# Binding the XRE family regulator: what the site asks of an antibody

This site mixes charge and grease at close quarters. Acidic and basic side chains line the target's helices, with small hydrophobic patches between them and a short loop whose backbone is open to hydrogen bonding. An antibody has to pair the charges, fill the patches and avoid burying polar groups without partners.

The target is an XRE family transcriptional regulator from Brevundimonas, possibly only one domain of it. The binder is an antibody Fv. Every structure and every effect on binding described here is the output of a prediction model; none has been measured at the bench.

Target sequence: MCEISRMTQTEICEKSTLAKALKDRVGISTSYAHEIAHGQRTPSLRLAVKIEQVLGIAPARWVSPANDTSPASEAA

Starting antibody, heavy then light variable domain: VH: EVQLQQSGAELVKPGASVKLSCTASGFTSTYQPMHWVKQRPEQGLEWIGRIDIGSGNTKYDPKFQGKATITADTSSNTAYLQLSSLTSEDTAVYYCARGVAFEYWGQGTTLTVSS VL: DIVLTQSQKFMSTSVGDRVSVTCKASQNVNNALAWYQQKPGQSPKALIYSASTRFSGVPDRFTGSGSGTDFTLTISNVQSEDLAEYFCQQGRSSLTTFGGGTKLEIK

Co-folded model of the target and the binder:
Amino acid sequence: MCEISRMTQTEICEKSTLAKALKDRVGISTSYAHEIAHGQRTPSLRLAVKIEQVLGIAPARWVSPANDTSPASEAA
Amino acid sequence: EVQLQQSGAELVKPGASVKLSCTASGFTSTYQPMHWVKQRPEQGLEWIGRIDIGSGNTKYDPKFQGKATITADTSSNTAYLQLSSLTSEDTAVYYCARGVAFEYWGQGTTLTVSS
Amino acid sequence: DIVLTQSQKFMSTSVGDRVSVTCKASQNVNNALAWYQQKPGQSPKALIYSASTRFSGVPDRFTGSGSGTDFTLTISNVQSEDLAEYFCQQGRSSLTTFGGGTKLEIK
């Protein structure tokens, strides 16, 4: 695995705080929050709207393609 | 490494408008929210609002509706805070902060509104 | 609006001591509470999020505790560089708010 420690550290921090915010402020389970924050699952449209209302992240972030974090289930 | 760089101090007259800037550098994404926070010496910290730099979507504290306008330039990863119809109540330090947990803060911009 | 009250505006302590800064919310904020440190002449620095989770690089002597409405930031083994104002912040509502701050002085 290629090591890009400085930029990766910032991304790790932001994903960790996002997962915690999804759990504690939006109110979803710990595992679901982790999966969303790490791009392993896509929130439903209803949840994505709630995430924007609470956290300020636009729903388009969760939708492929472009420069957002794509869920693992999105086709390449 | 990562940085939020804010524009310089401003001295402006009542009734004018001013546009403050905050440029994020060293970050690999644009999808984290950018916030603006006002600090007056005896008033503590007040959240003004936030923007998703990528989409331009905003939310404001109602106290700043009509006073503040937050915009962004995605290509330069810069957020702006425009304050209109300035009064002495607008004299403050203004911070930008990034992230859902306000993980990163700019150095602050001092705005002085004086005749 | 959710009001956060830091009842002690000013606290004084000595190096090596243990001090606790309190924050009380007017409504339940679950664990959606953060703590910030602002040293004189500097911008705020994030210390704690989600009530008790330290940001990377924050010393172990800073601990956050509490949930719901009553929260505490505890600084053990206080150091001279801990001279700062400490603010709590709630993220439970879409209109995030800050506490009024607690200034910590080191004798």

Residues are numbered sequentially along each chain, not by an antibody scheme. HC and LC mark the antibody's heavy and light chains; a residue with neither label belongs to the target. Each round is compared with the parent, the best design so far.

## HC Arg98Lys / LC Ser50Ile

Variant HC Arg98Lys / LC Ser50Ile: predicted target affinity versus the parent is far lower. In the parent, HC Arg98 in CDR-H3 forms a salt bridge with Glu14, while LC Ser50 in CDR-L2 packs on Lys20 and hydrogen-bonds to Asp24. The model finds no reliable placement for the variant, so its new contacts can't be read. Isoleucine's side chain cannot hydrogen-bond, which may matter beside Asp24, but the two mutations are not separated. The parent stays.

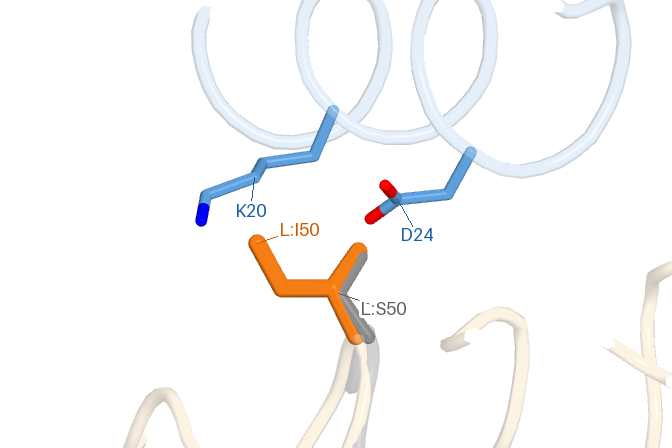
LC Ser50Ile laid onto the parent's pose, near target residues Lys20 and Asp24, with the old side chain gray, the new one orange and the target blue. These views use one predicted model apiece and draw its polar contacts as dashes; the text counts only contacts that most of the models share.

## HC Pro33Val

As a result of HC Pro33Val, affinity toward the target is predicted to be gained. HC Pro33, in CDR-H1, only grazes Leu55, Gly56 and Ile57. Valine settles against Ile57, and the neighboring HC Tyr31 picks up contact with the same residue. The likely reason is simple hydrophobic matching between valine and isoleucine. HC Val33 is carried forward in the new parent.

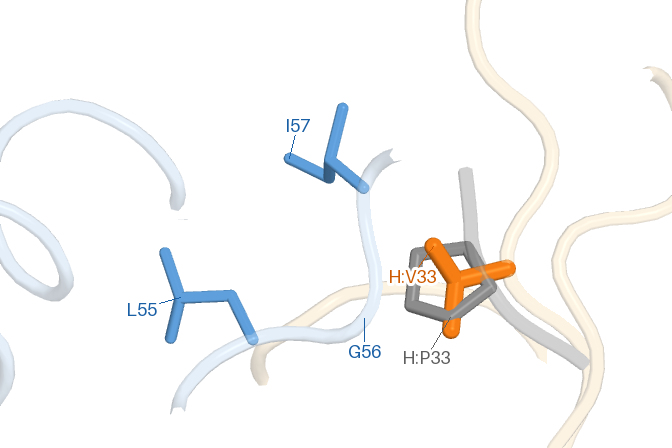
HC Pro33Val beside target residues Leu55, Gly56 and Ile57.

## HC Asp52Gln / LC Asn31His / LC Gly91Trp

Here's my read on HC Asp52Gln / LC Asn31His / LC Gly91Trp: probably a large loss in affinity, by the model's estimate. HC Asp52 in CDR-H2 packs on Ala58 and its side chain hydrogen-bonds to that residue's backbone. LC Asn31 in CDR-L1 sits at the edge of contact with Asp24, and LC Gly91 in CDR-L3 offers a backbone hydrogen bond to Arg25. None of these can be traced in the variant, whose placement is uncertain. Tryptophan is vastly bulkier than glycine and may not fit, though the round can't assign blame. The parent stays.

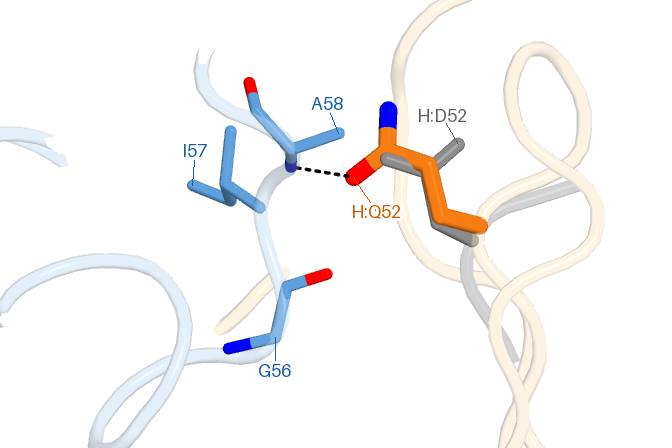
HC Asp52Gln beside target residues Gly56, Ile57 and Ala58.

## HC Phe27Met / HC Arg50Ser / LC Phe55Leu

In the HC Phe27Met / HC Arg50Ser / LC Phe55Leu variant, the bond with the target is predicted to be weaker than in the parent. HC Arg50 in CDR-H2 uses its side chain to hydrogen-bond to the backbone of Glu52, Gln53 and Val54, and packs on Gly56. HC Phe27 in CDR-H1 covers Thr10, and LC Phe55 in CDR-L2 lies near Thr17. All three replacements lose steady contact, and CDR-H3 also lets go of Thr10 and Thr17. Serine is probably too short to do arginine's job, but the shares of the three mutations remain unknown. The parent stays.

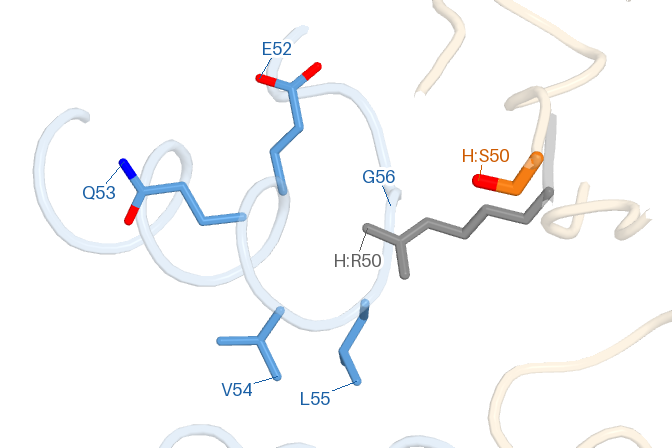
HC Arg50Ser beside target residues Glu52, Gln53, Val54, Leu55 and Gly56.

## HC Val100Ile / LC Ser50Trp / LC Gly91Leu

Quick pass on HC Val100Ile / LC Ser50Trp / LC Gly91Leu: it seems to hurt binding, as modelled. HC Val100, in CDR-H3, reaches Thr17, Leu18, Ala21, Leu55 and Ile57, and its backbone hydrogen-bonds to Arg25. Isoleucine keeps only Leu18, Ala21 and Leu55. LC Trp50 retains the hydrogen bond to Asp24 and touches more of the target, and LC Leu91 keeps its backbone bond to Arg25. Meanwhile HC Arg50 loses its bonds to the backbone of Glu52 and Gln53. Perhaps the added bulk shifts the antibody; the round can't say which mutation does it. The parent stays.

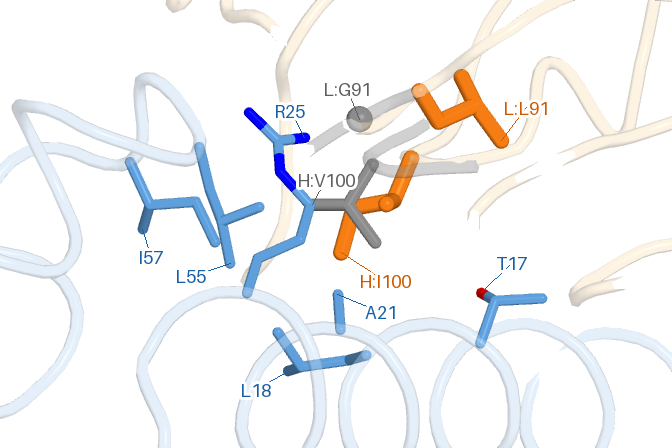
HC Val100Ile and LC Gly91Leu among target residues Thr17, Leu18, Ala21, Arg25, Leu55 and Ile57.

## LC Thr53Asp / LC Arg92Leu

With LC Thr53Asp / LC Arg92Leu applied, binding to the target is presumably enhanced, according to the model. LC Thr53, in CDR-L2, merely brushes Lys20; aspartate forms a salt bridge with it. LC Arg92, in CDR-L3, skirts Asp24 and Arg25, and leucine is equally peripheral, adding only a glancing approach to Val54. The opposite charges of aspartate and lysine offer a plausible reason, but the two mutations are untested apart. One drawback is that HC Arg50 now lies close to the like-charged Arg25. Both mutations enter the new parent.

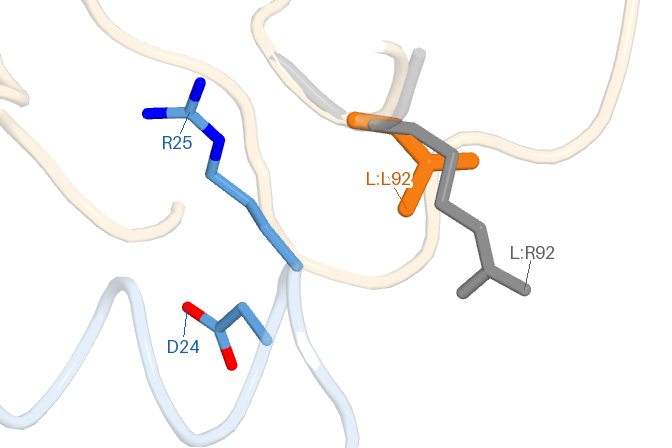
LC Arg92Leu near target residues Asp24 and Arg25.

## LC Tyr49Ile

Variant LC Tyr49Ile: predicted target affinity versus the parent is lower. LC Tyr49 is a framework residue just ahead of CDR-L2, and it packs on both Thr17 and Lys20. Isoleucine holds on to Lys20 alone. Contacts to Thr17 from HC Ala101 and HC Glu103 vanish too, even as HC Arg50 moves away from Arg25. The smaller side chain, without a ring, probably covers too little surface. The parent stays.

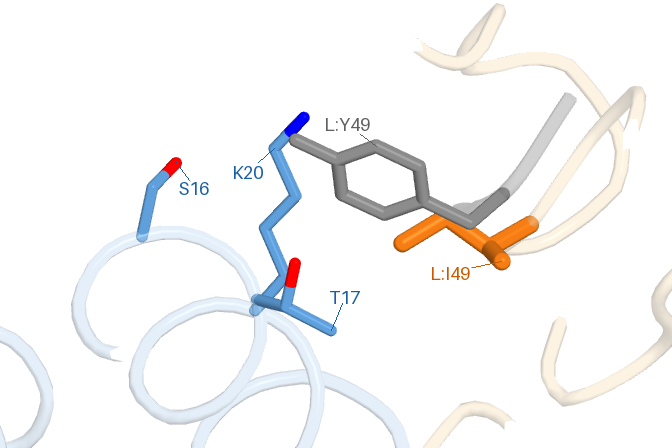
LC Tyr49Ile beside target residues Ser16, Thr17 and Lys20.

## HC Ser29His / HC Asn57Ala / LC Tyr49His

As a result of HC Ser29His / HC Asn57Ala / LC Tyr49His, affinity toward the target is predicted to be lost. HC Ser29 in CDR-H1 hydrogen-bonds to Glu14, whereas histidine only skims Arg61. HC Asn57 in CDR-H2 hydrogen-bonds to Glu52, whereas alanine is left with a marginal touch. LC His49 still packs on Thr17 and Lys20. Losing polar partners for two acidic residues may explain the drop, though the mutations come as a set. The parent stays.

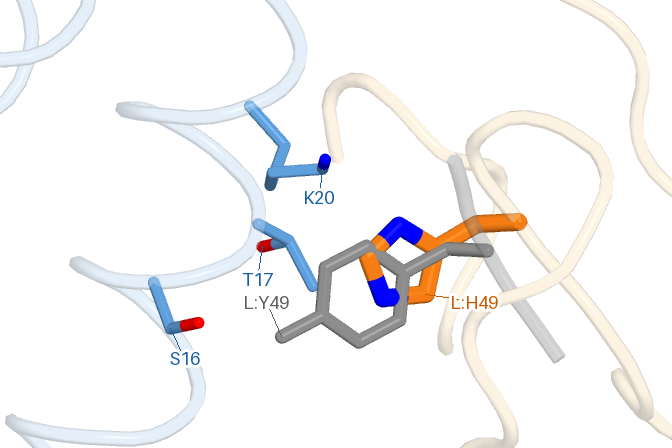
LC Tyr49His beside target residues Ser16, Thr17 and Lys20.

## HC Ser29Leu / HC Arg50His

Here's my read on HC Ser29Leu / HC Arg50His: probably a large loss in affinity, going by the prediction. HC Ser29 gives up its hydrogen bond to Glu14, and leucine finds no steady contact. At position 50, histidine packs on Gly56 but has none of arginine's hydrogen bonds to the backbone of Glu52, Gln53 and Val54. Relief from the nearby Arg25 doesn't appear to compensate. Histidine's shorter reach is a likely factor, with the contribution of HC Ser29Leu unresolved. The parent stays.

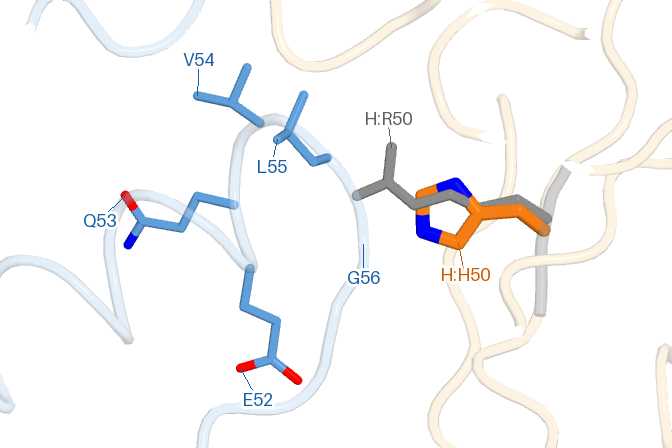
HC Arg50His beside target residues Glu52, Gln53, Val54, Leu55 and Gly56.

## LC Asn30Ile

In the LC Asn30Ile variant, the bond with the target is predicted to be weaker than in the parent. LC Asn30, in CDR-L1, has only marginal contact with Asp24, and isoleucine has no steady contact at all. A greasy side chain is a poor match for a nearby acid, which may be the reason, but so small a change in contacts doesn't fully explain the result. The parent stays.

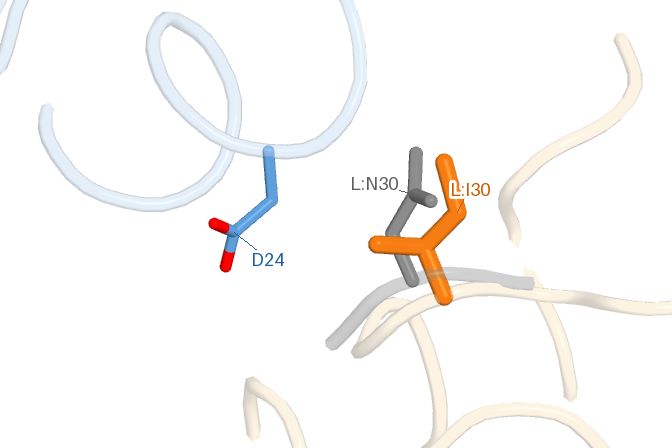
LC Asn30Ile near target residue Asp24.

## LC Phe55Trp

Quick pass on LC Phe55Trp: it seems to hurt binding badly in the model. LC Phe55, in CDR-L2, now packs on Cys13 and Thr17 in the parent; tryptophan keeps only Thr17. HC Ala101 and HC Glu103 also lose their contacts with Thr17. Since the aromatic character is preserved, the extra size is the likelier problem. The parent stays.

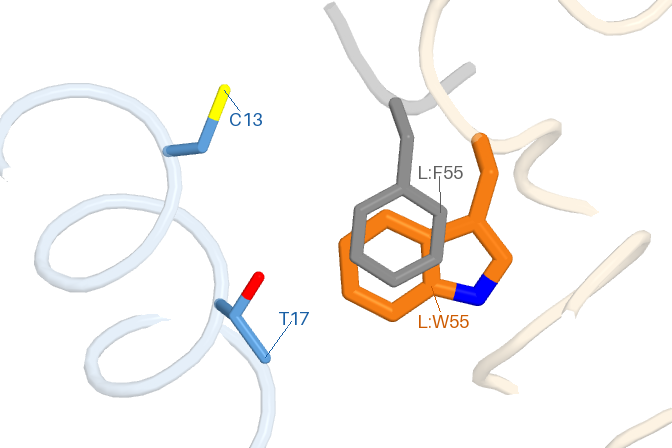
LC Phe55Trp beside target residues Cys13 and Thr17.

## HC Glu103Asp / LC Gly91Leu

With HC Glu103Asp / LC Gly91Leu applied, binding to the target is presumably reduced, on the model's evidence. HC Glu103, in CDR-H3, packs on Cys13 and Thr17 and hydrogen-bonds to Thr17; aspartate just grazes Thr17. LC Leu91 preserves the backbone hydrogen bond to Arg25 and adds packing on it. Aspartate carries the same charge on a shorter side chain, so reach is a reasonable suspect, without excluding the leucine. The parent stays.

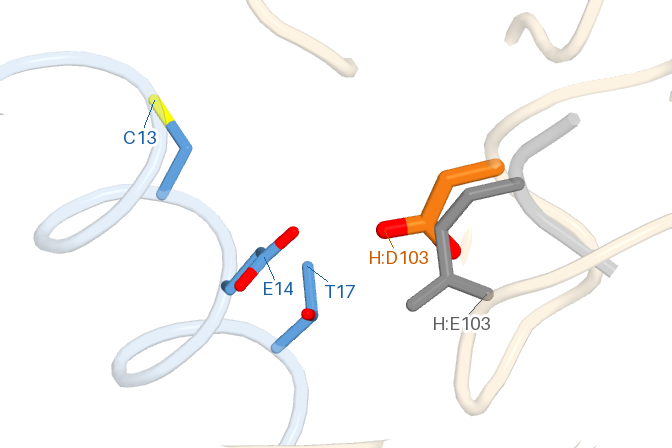
HC Glu103Asp near target residues Cys13, Glu14 and Thr17.

## HC Phe27Met

Variant HC Phe27Met: predicted target affinity versus the parent is lower. This mutation, seen earlier in a group of three, now stands alone. HC Phe27 packs on Thr10, and methionine has no steady contact there. A new touch between HC Val33 and Gly56 doesn't make up for it. The missing aromatic ring is the probable cause. The parent stays.

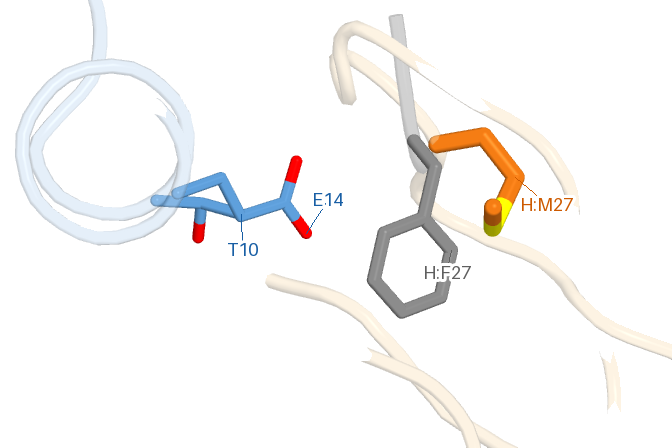
HC Phe27Met near target residues Thr10 and Glu14.

## HC Thr28Asn / HC Glu103Arg / LC Gly91Asp

As a result of HC Thr28Asn / HC Glu103Arg / LC Gly91Asp, much affinity toward the target is predicted to be lost. In CDR-H1, the hydrogen bond from position 28 switches from Glu11 to Glu14. HC Arg103 packs on Cys13 but drops Thr17 entirely. LC Asp91 keeps the backbone bond to Arg25 and adds a salt bridge to it, yet the whole still suffers, with HC Phe27 coming off Thr10 as well. Reversing the charge at HC 103 may be disruptive, but the round doesn't isolate it. The parent stays.

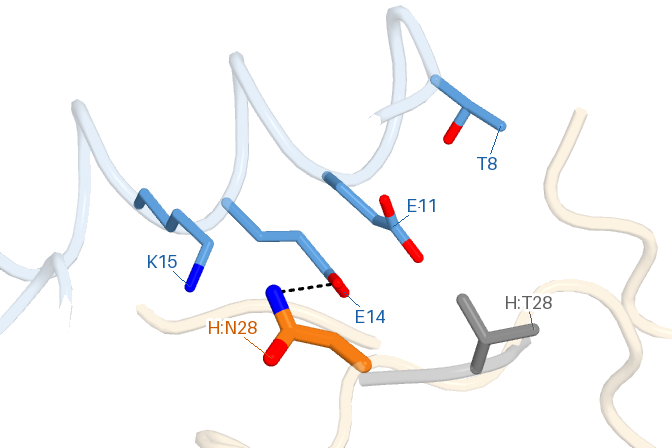
HC Thr28Asn near target residues Thr8, Glu11, Glu14 and Lys15.

## HC Asp52Asn / LC Asn31Gly / LC Thr96Phe

Here's my read on HC Asp52Asn / LC Asn31Gly / LC Thr96Phe: probably a gain in affinity, as computed. HC Asp52 has a salt bridge with Arg61 and a side-chain hydrogen bond to the backbone of Ala58; asparagine exchanges both for a bond to the backbone of Gly56. LC Gly31 stays at the fringe near Asp24. LC Thr96, in CDR-L3, has no steady contact, while phenylalanine packs on Arg25. An aromatic ring beside a positive charge is a favorable pairing and may help, though credit can't be divided. All three mutations join the new parent.

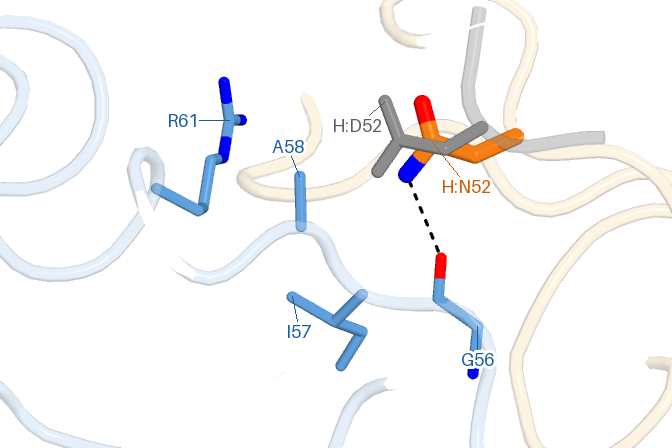
HC Asp52Asn near target residues Gly56, Ile57, Ala58 and Arg61.

## LC Ser50Ile / LC Ser93Asn

In the LC Ser50Ile / LC Ser93Asn variant, the bond with the target is predicted to be far weaker than in the parent. LC Ser50 packs on Lys20 and hydrogen-bonds to Asp24, and LC Ser93 in CDR-L3 gives a backbone hydrogen bond to Arg25. The model again can't place the variant with confidence, so neither replacement has readable contacts. Isoleucine's inability to hydrogen-bond to Asp24 is again a candidate reason, with LC Ser93Asn a possible contributor. The parent stays.

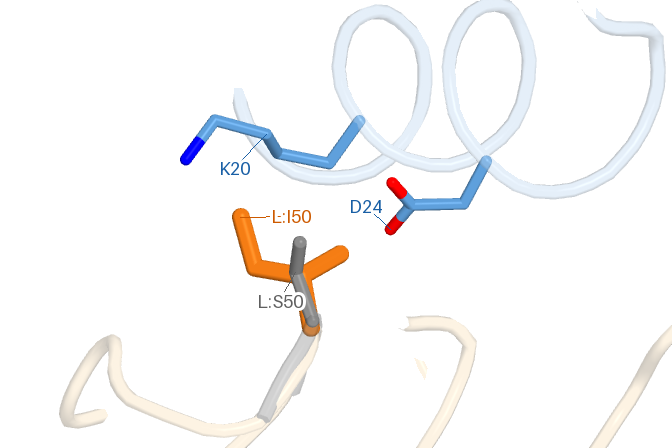
LC Ser50Ile laid onto the parent's pose, near target residues Lys20 and Asp24.

## The best design

The overall best is the parent left standing: the starting antibody with HC Pro33Val, HC Asp52Asn, LC Asn31Gly, LC Thr53Asp, LC Arg92Leu and LC Thr96Phe. Its predicted affinity is far above the start's, and the model is confident of its interface.

Best design, heavy then light variable domain: VH: EVQLQQSGAELVKPGASVKLSCTASGFTSTYQVMHWVKQRPEQGLEWIGRINIGSGNTKYDPKFQGKATITADTSSNTAYLQLSSLTSEDTAVYYCARGVAFEYWGQGTTLTVSS VL: DIVLTQSQKFMSTSVGDRVSVTCKASQNVNGALAWYQQKPGQSPKALIYSASDRFSGVPDRFTGSGSGTDFTLTISNVQSEDLAEYFCQQGLSSLFTFGGGTKLEIK

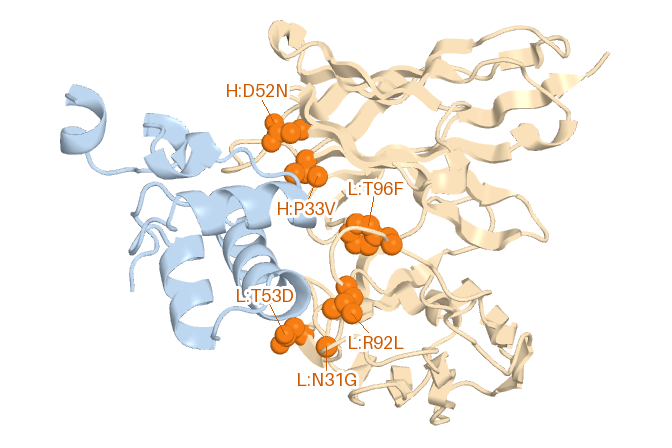
The whole complex, with the target pale blue, the antibody pale orange and the side chains that differ from the start as orange spheres.

## What this target wants from a binder

The predictions favor a light chain that answers the target's charges. Around Lys20 and Asp24, they favor a small polar residue at LC 50 and an acid at LC 53. Isoleucine at LC 50 appears in two large losses, each time with a companion, and tryptophan there brings no benefit in its group despite keeping the hydrogen bond. LC Asn30 is better left polar. Near Arg25, phenylalanine at LC 96 looks useful, while every larger replacement of LC Gly91 falls in a losing group, even when the backbone bond survives.

Aromatic side chains matter where they fit. LC Tyr49 and LC Phe55 cover the Thr17 region, and HC Phe27 covers Thr10. Single mutations suggest avoiding isoleucine at LC 49, tryptophan at LC 55 and methionine at HC 27.

On the heavy chain, position 33 favors a compact hydrophobic residue, valine over proline, against the Gly56 and Ile57 loop. Position 50 appears to need arginine's length to reach the backbone of Glu52 and Gln53; serine and histidine both fail in groups. Asparagine at position 52 is compatible with a gain, and glutamate at 103 looks preferable to aspartate or arginine, though neither point is isolated. Above all, the predictions warn against trading a working polar contact for grease, or adding bulk where the fit is already close.